Researcher: The surface this minibinder covers, on an ABM domain-containing protein, is made of two helical stretches and their neighbouring loops. The binder has 64 residues.

The target sequence is: MVVLQIEHKVQNFDSWKKAFENDPIDRKKSGVRSYRIYRPGDDPNYVIIDLEFENLETAQNALSALRNLWTKVEGTVMFNPQIRILDLVETKVY

The starting binder is: SYEMSLETFLDFVPENMIIYRAILHMSGGEERREMRARIRRFRRAYRRSYREYLRTGRVRFEMN

Folding the sequences together gives this model.
Amino acid sequence: MVVLQIEHKVQNFDSWKKAFENDPIDRKKSGVRSYRIYRPGDDPNYVIIDLEFENLETAQNALSALRNLWTKVEGTVMFNPQIRILDLVETKVY
Amino acid sequence: SYEMSLETFLDFVPENMIIYRAILHMSGGEERREMRARIRRFRRAYRRSYREYLRTGRVRFEMN
């Protein structure tokens, strides 16, 4: 399992969240299996999004599409996005 | 359906339109047709939500 982690500043979290929920990129067709959204406790206008994919190839394909999209919307909708592809090494539940 | 403040609605709509236009520009063939249909549905939903706001004072958005 692979996680594509995206983080960026938002102007208004509530409006961003509604845009995210509207799902314009069609996350299921893009191979997203699940997602998580975090807000740093010390920065309410910043978001961290984890998109879970089955494998590295699917995540890399989605990232290529996202990078192309971001070149067209950066500076208007999204500001300086930071991206990582993470390999899930371990999960422990107590 | 999403209930929201008028302020959130006025930000949410243009944000989605910017994204939809970028995706449309990158799309071809069937994907382009699907995105055009999605944009039409979004515009209809926006008009419905604004008319309902004028009538009731509440903003509810639903993409049908």

Modeller: Every structure here is a computed model, and every binding outcome is a prediction from those models, not a measurement. At the start, the binder's first helix lies across both stretches, from target Asp14 and Ser15, past Asn22 and Pro24, to Leu69 and Lys72. Each variant is compared with the template, meaning the best design so far.

Researcher: What happens on changing binder aspartate 11 to glycine, in the first helix?

Modeller: Predicted affinity decreases. Asp11 only grazes target Asn12 and Ser15, and the variant cannot be placed reliably, so contacts explain little. Glycine's flexibility may destabilize the helix.

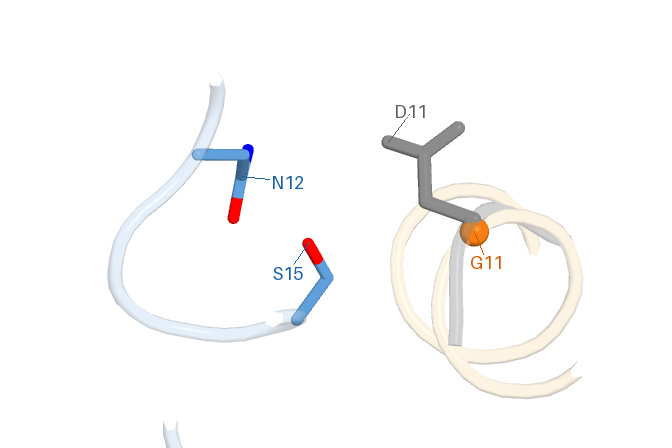
Aspartate 11 (gray) to glycine (orange), overlaid on the template's pose, with target Asn12 and Ser15 in blue. Throughout, dashed lines are the polar contacts of just the one model drawn; the text follows the consensus of the predictions, so the two can differ.

Researcher: And tyrosine 2 to glutamate, in the binder's opening loop?

Modeller: That gives a predicted gain, and Glu2 enters the template. Tyr2 rests against target Glu21 and hydrogen-bonds to its backbone, whereas Glu2 forms a salt bridge with target Lys18. The charge pairing may help, as may shifts elsewhere: binder Thr8 reaches Lys18, binder Asn16 bonds to the backbone of target Ala19, and binder Asp11 replaces Glu15 in bonding to target Ser15.

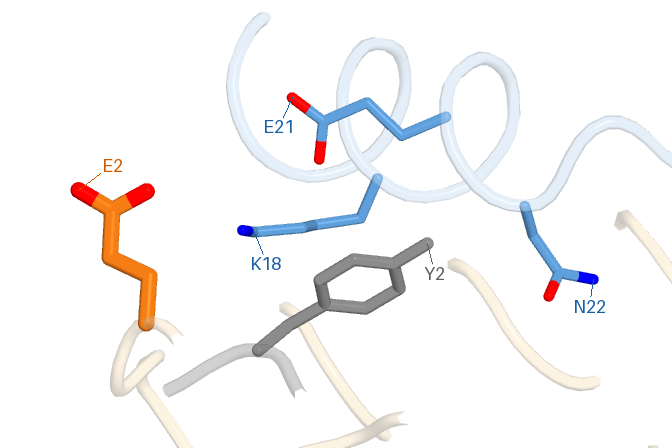
Tyrosine 2 to glutamate, with target Lys18, Glu21 and Asn22.

Researcher: What about methionine 63 to aspartate, in the loop at the other end?

Modeller: The predicted loss is large. Met63 hardly meets target Asn22, and the variant has no dependable bound model. Perhaps methionine supports the binder's own fold in a way a short, charged side chain cannot.

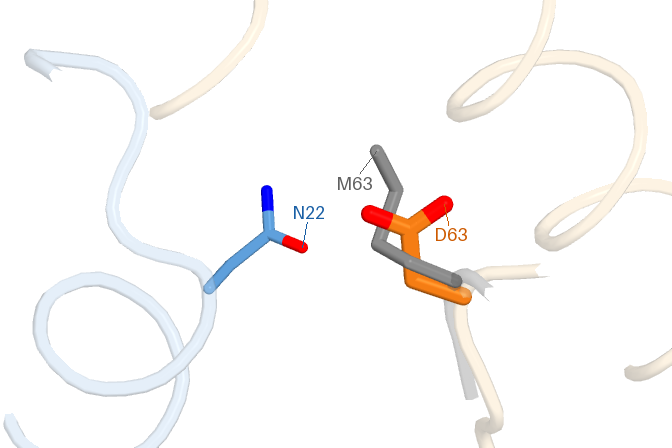
Methionine 63 to aspartate, overlaid on the template's pose, with target Asn22.

Researcher: Suppose methionine 4 to tyrosine comes with methionine 26 to leucine.

Modeller: Predicted affinity falls sharply. In the template, loop residue Met4 leans on target Lys18, while Met26 in the first helix fits against target Asn68, Leu69 and Lys72. The variant's placement is uncertain. Either replacement might fit less well than flexible methionine, but their effects cannot be separated.

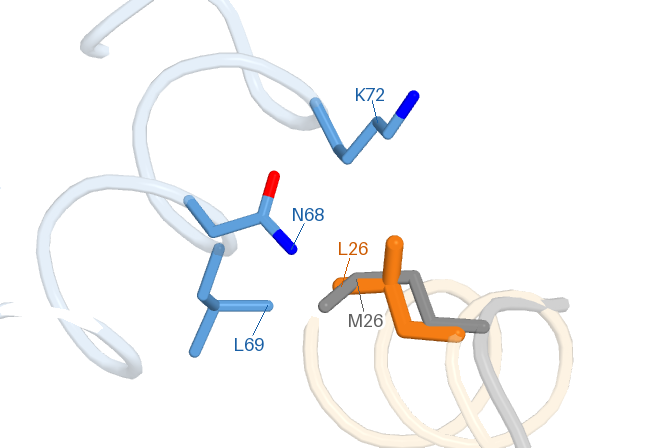
Methionine 26 to leucine, overlaid on the template's pose, with target Asn68, Leu69 and Lys72.

Researcher: How does asparagine 16 to methionine fare, in the first helix?

Modeller: Predicted affinity increases, and Met16 is carried forward. Asn16 contacts target Ala19, Asn22 and Pro24, hydrogen-bonding to Asn22 and the Ala19 backbone. Methionine gives up those bonds but covers the same residues, suggesting that a flexible, nonpolar side chain suits the alanine and proline surface. Nearby, binder Asp11 switches its hydrogen bond from target Ser15 to Asn12.

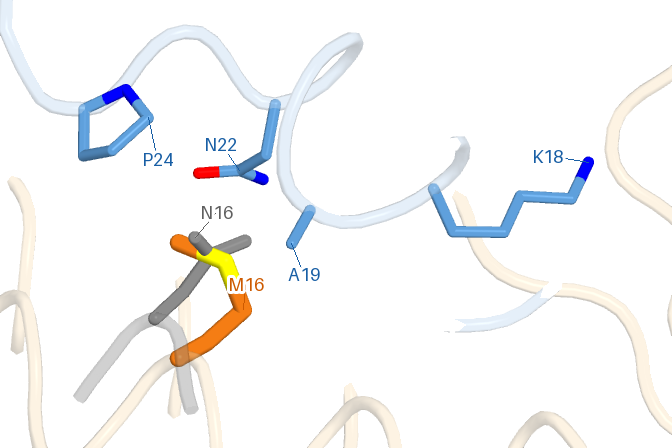
Asparagine 16 to methionine, with target Lys18, Ala19, Asn22 and Pro24.

Researcher: What of serine 1 to alanine together with phenylalanine 42 to histidine?

Modeller: The predicted effect is strongly negative. Ser1, at the binder's tip, has no lasting target contact, and Phe42 in the second helix only brushes target Asn22. No trustworthy complex emerges. Polar histidine may disturb packing within the binder, though neither mutation is isolated.

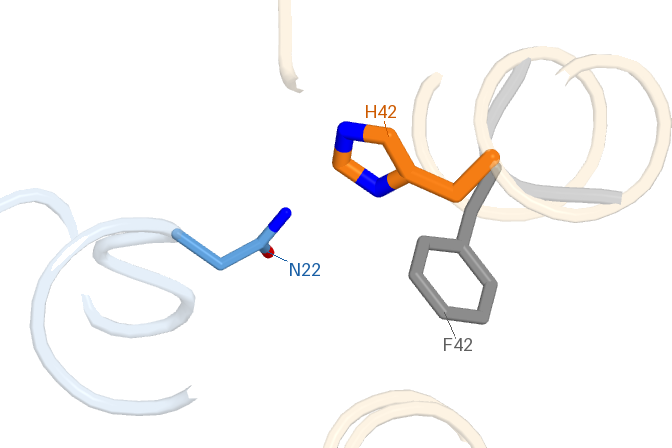
Phenylalanine 42 to histidine, overlaid on the template's pose, with target Asn22.

Researcher: Back in the first helix, what does threonine 8 to valine do?

Modeller: Predicted affinity is essentially unchanged, so the template keeps Thr8. Both side chains sit against target Asp14 and Ser15, suggesting that their shared compact, branched shape matters more than the hydroxyl. Binder Asp11 loses its bond to target Asn12 without evident cost.

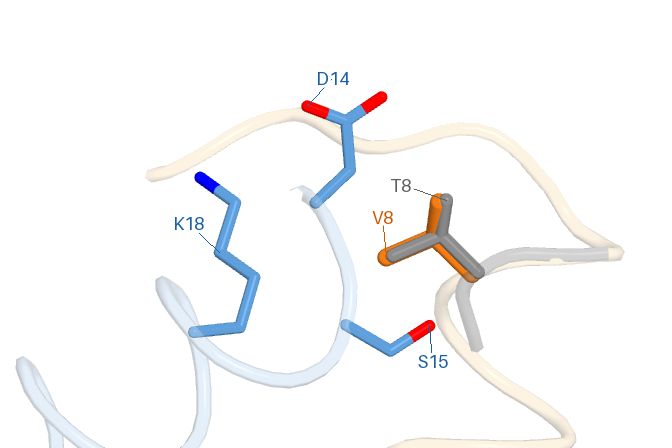
Threonine 8 to valine, with target Asp14, Ser15 and Lys18.

Researcher: And phenylalanine 42 to tyrosine?

Modeller: It brings a large predicted loss. Either ring only skims target Asn22. Binder Asp11 loses its bond to target Asn12, but that also happens with Val8, so the contacts leave this unexplained. The added hydroxyl may be poorly accommodated within the binder.

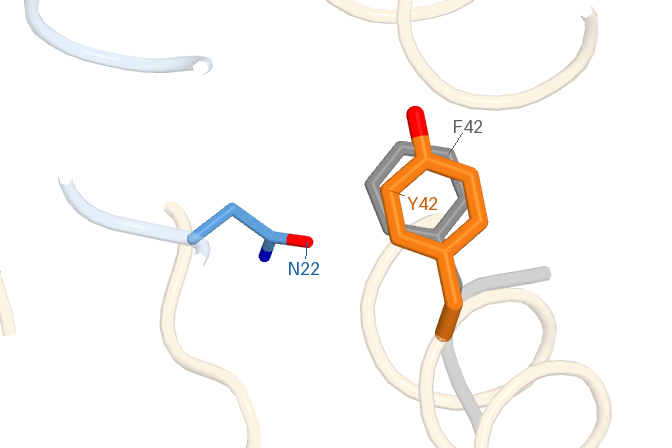
Phenylalanine 42 to tyrosine, with target Asn22.

Researcher: What follows from aspartate 11 to proline?

Modeller: A steep decrease in predicted affinity. Asp11 hydrogen-bonds to target Asn12 in the template, while the variant has no convincing bound arrangement. Proline lacks both the carboxylate and the backbone amide hydrogen used in a helix, so it may distort this segment.

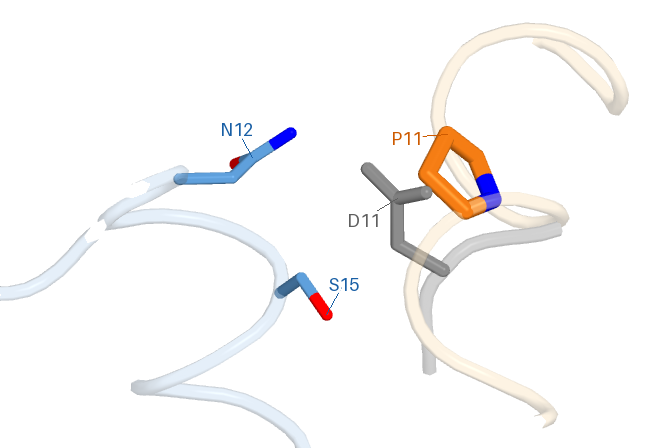
Aspartate 11 to proline, overlaid on the template's pose, with target Asn12 and Ser15.

Researcher: Take methionine 16 to isoleucine with alanine 22 to tryptophan, both in the first helix.

Modeller: Together they cause a large predicted loss. Ile16 retains methionine's contacts with target Ala19, Asn22 and Pro24. Binder Ala22 touches target Lys72, and tryptophan extends to Val73 as well, while binder Ile18 loses target Val73 and Val77. The bulky ring may displace Ile18, though the branching of Ile16 could also contribute.

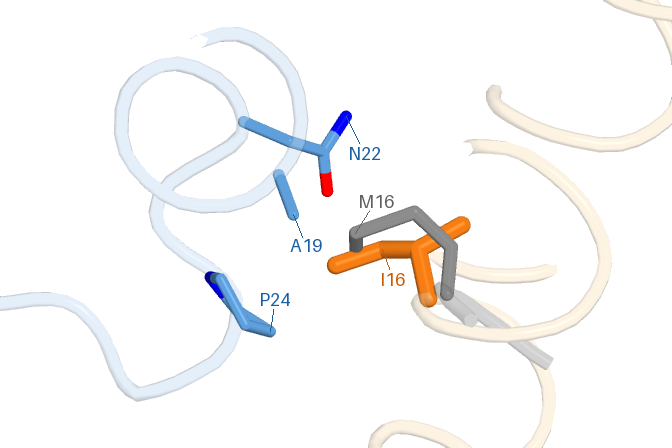
Methionine 16 to isoleucine, with target Ala19, Asn22 and Pro24.

Researcher: What about alanine 22 to leucine alone?

Modeller: Predicted affinity drops steeply here too. Like tryptophan, leucine adds target Val73 to the Lys72 contact, and binder Ile18 again loses Val73. This suggests that binder position 22 must stay small to leave its neighbour room.

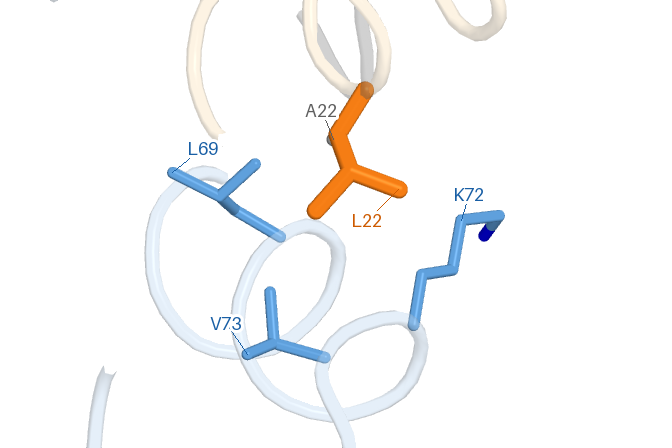
Alanine 22 to leucine, with target Leu69, Lys72 and Val73.

Researcher: In the same helix, how do isoleucine 18 to serine and tyrosine 20 to leucine do together?

Modeller: Their predicted effect is negative. Ile18 nestles against target Val73, Thr76 and Val77, and serine trades that for a hydrogen bond to the backbone of target Glu74. Leu20 keeps tyrosine's contact with target Pro24 but cannot make its hydrogen bond to Asn22. Either the lost nonpolar cover or the lost bond could be responsible.

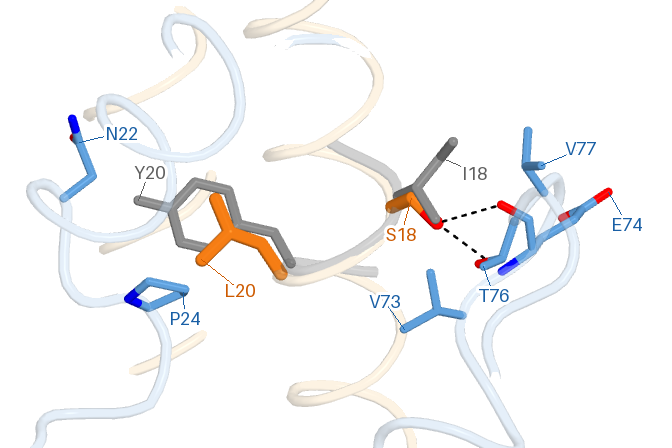
Isoleucine 18 to serine and tyrosine 20 to leucine, with target Asn22, Pro24, Val73, Glu74, Thr76 and Val77.

Researcher: And methionine 4 to valine?

Modeller: There is a predicted loss. Both residues touch target Lys18. Binder Thr8 and Phe42 even gain contacts, with target Ser15 and Asn22 respectively, while the bond to target Asn12 disappears. The cause is unclear, but shorter valine may cover the lysine's long hydrocarbon stem less well.

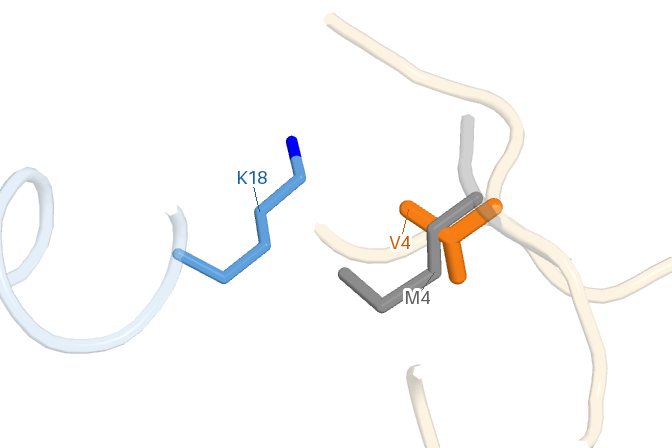
Methionine 4 to valine, with target Lys18.

Researcher: What does threonine 8 to tyrosine give?

Modeller: A strongly negative predicted effect. Thr8 lies against target Asp14 and Ser15, where an aromatic ring probably lacks room, although the modelled complex is too uncertain to show a clash.

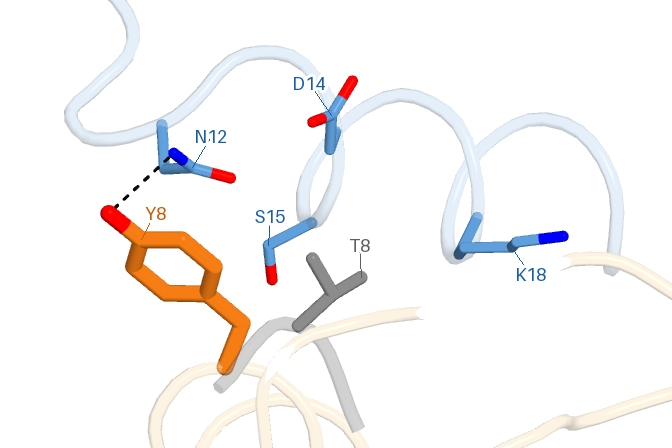
Threonine 8 to tyrosine, overlaid on the template's pose, with target Asn12, Asp14, Ser15 and Lys18.

Researcher: Consider serine 1 to threonine plus methionine 26 to isoleucine.

Modeller: The predicted effect is about neutral, and neither is kept. Position 1 has no stable target contact either way, and Ile26 meets target Asn68, Leu69 and Lys72 as methionine does. That patch apparently accepts more than one nonpolar shape.

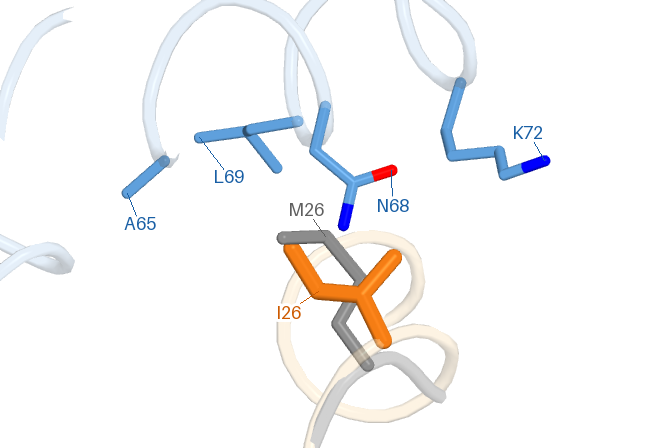
Methionine 26 to isoleucine, with target Ala65, Asn68, Leu69 and Lys72.

Researcher: How about glutamate 2 to aspartate with histidine 25 to serine?

Modeller: The pair yields a predicted gain, and both join the template. Glu2 no longer holds its earlier salt bridge steadily, and Asp2 has no regular partner either. In the first helix, His25 rests on target Lys72, which serine scarcely reaches. These contacts do not explain the improvement, and neither mutation can take the credit alone.

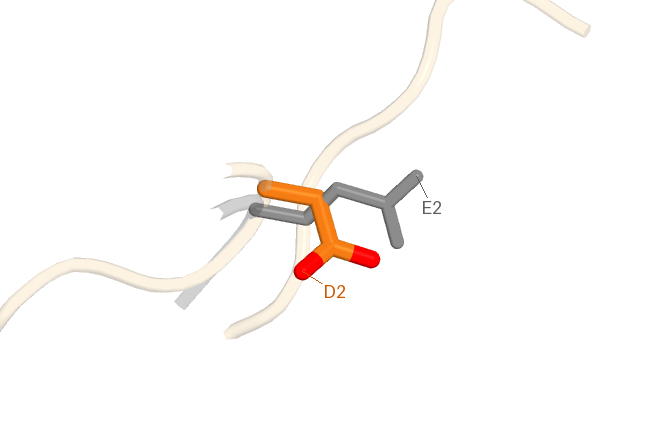
Glutamate 2 to aspartate, with no target residue near enough to be drawn.

Researcher: And threonine 8 to serine alongside methionine 16 to glutamine?

Modeller: Predicted affinity decreases greatly. Ser8 keeps target Ser15 and bonds to Asn12 but leaves Asp14. Gln16 keeps target Asn22 and Pro24 but leaves Ala19. Binder Glu15 also loses a hydrogen bond to target Ser15. Both mutations reduce nonpolar surface, so either may loosen the packing.

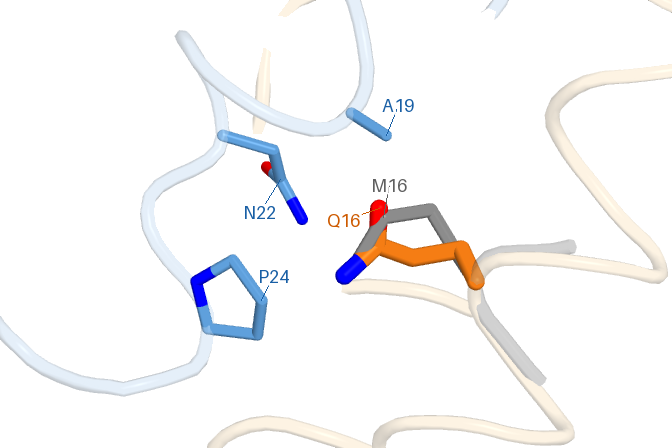
Methionine 16 to glutamine, with target Ala19, Asn22 and Pro24.

Researcher: What happens with aspartate 11 to methionine?

Modeller: A large loss is predicted. The carboxylate that bonds to target Asn12 is gone, and the variant cannot be positioned with confidence. Since methionine suits helices, backbone disruption seems unlikely to explain every loss at this position. Aspartate's short, charged side chain may itself matter.

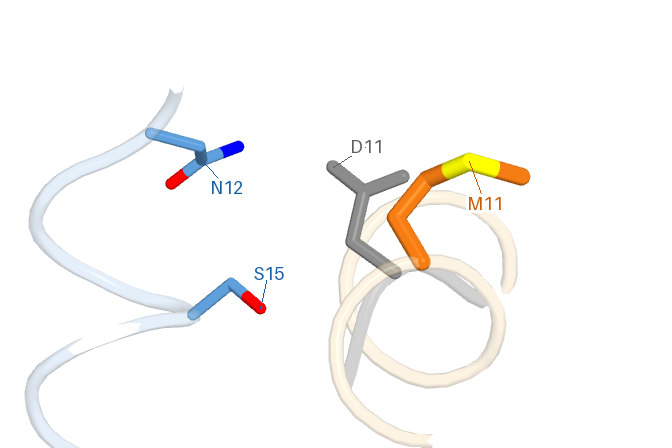
Aspartate 11 to methionine, overlaid on the template's pose, with target Asn12 and Ser15.

Researcher: And threonine 8 to glutamate?

Modeller: The predicted effect is strongly negative. Threonine contacts target Asp14 and Ser15, whereas glutamate keeps only Asp14 and brings a like charge close to it. Repulsion is a plausible cause, and binder Asp11, Phe12 and Glu15 also lose their hydrogen bonds to target Asn12 or Ser15.

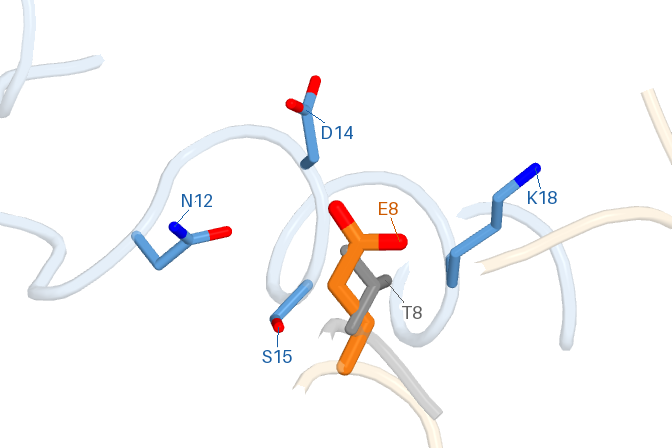
Threonine 8 to glutamate, with target Asn12, Asp14, Ser15 and Lys18.

Researcher: Which design comes out best overall?

Modeller: The template carrying tyrosine 2 to aspartate, asparagine 16 to methionine and histidine 25 to serine. Its predicted gain over the start is large, and its interface is modelled with confidence.

Its sequence is: SDEMSLETFLDFVPEMMIIYRAILSMSGGEERREMRARIRRFRRAYRRSYREYLRTGRVRFEMN

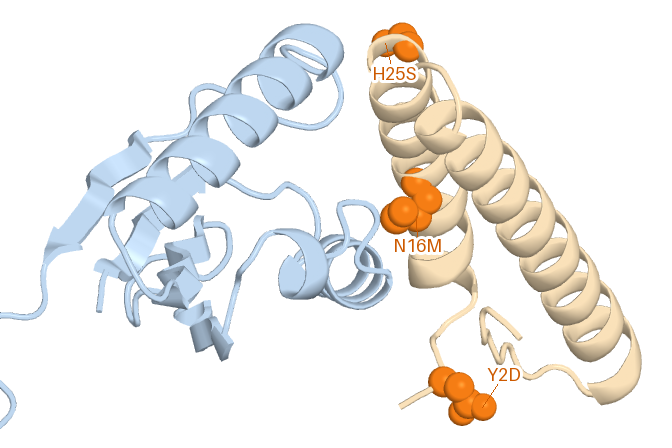
The whole final complex, with the target pale blue, the binder pale orange and side chains that differ from the start as orange spheres.

Researcher: So what does this target want from a binder?

Modeller: The predictions favor a helix with a largely nonpolar face. Binder Phe12 and Met16 cover the region around target Ala19 and Asn22, with methionine preferred to asparagine at 16. Binder Ile18, Ile19 and Ile23 cover target Pro24, Leu69, Val73 and Val77, and methionine or isoleucine at 26 lies against Leu69 and Lys72. In the opening loop, long Met4 suits target Lys18 better than valine does.

Around that face, the favored design has hydrogen bonds from binder Asp11 to target Asn12, Glu15 to Ser15, Tyr20 to Asn22, and Arg38 to the backbone of Asn22 and Asp23. Binder position 8 does best with compact threonine or valine, and position 22 with alanine. Asp2 and Ser25 are supported only as a pair.

The predictions argue against bulk at binder positions 8 and 22, negative charge beside target Asp14, and replacing binder Asp11. They also favor keeping binder Phe42 and Met63, however little those residues touch the target.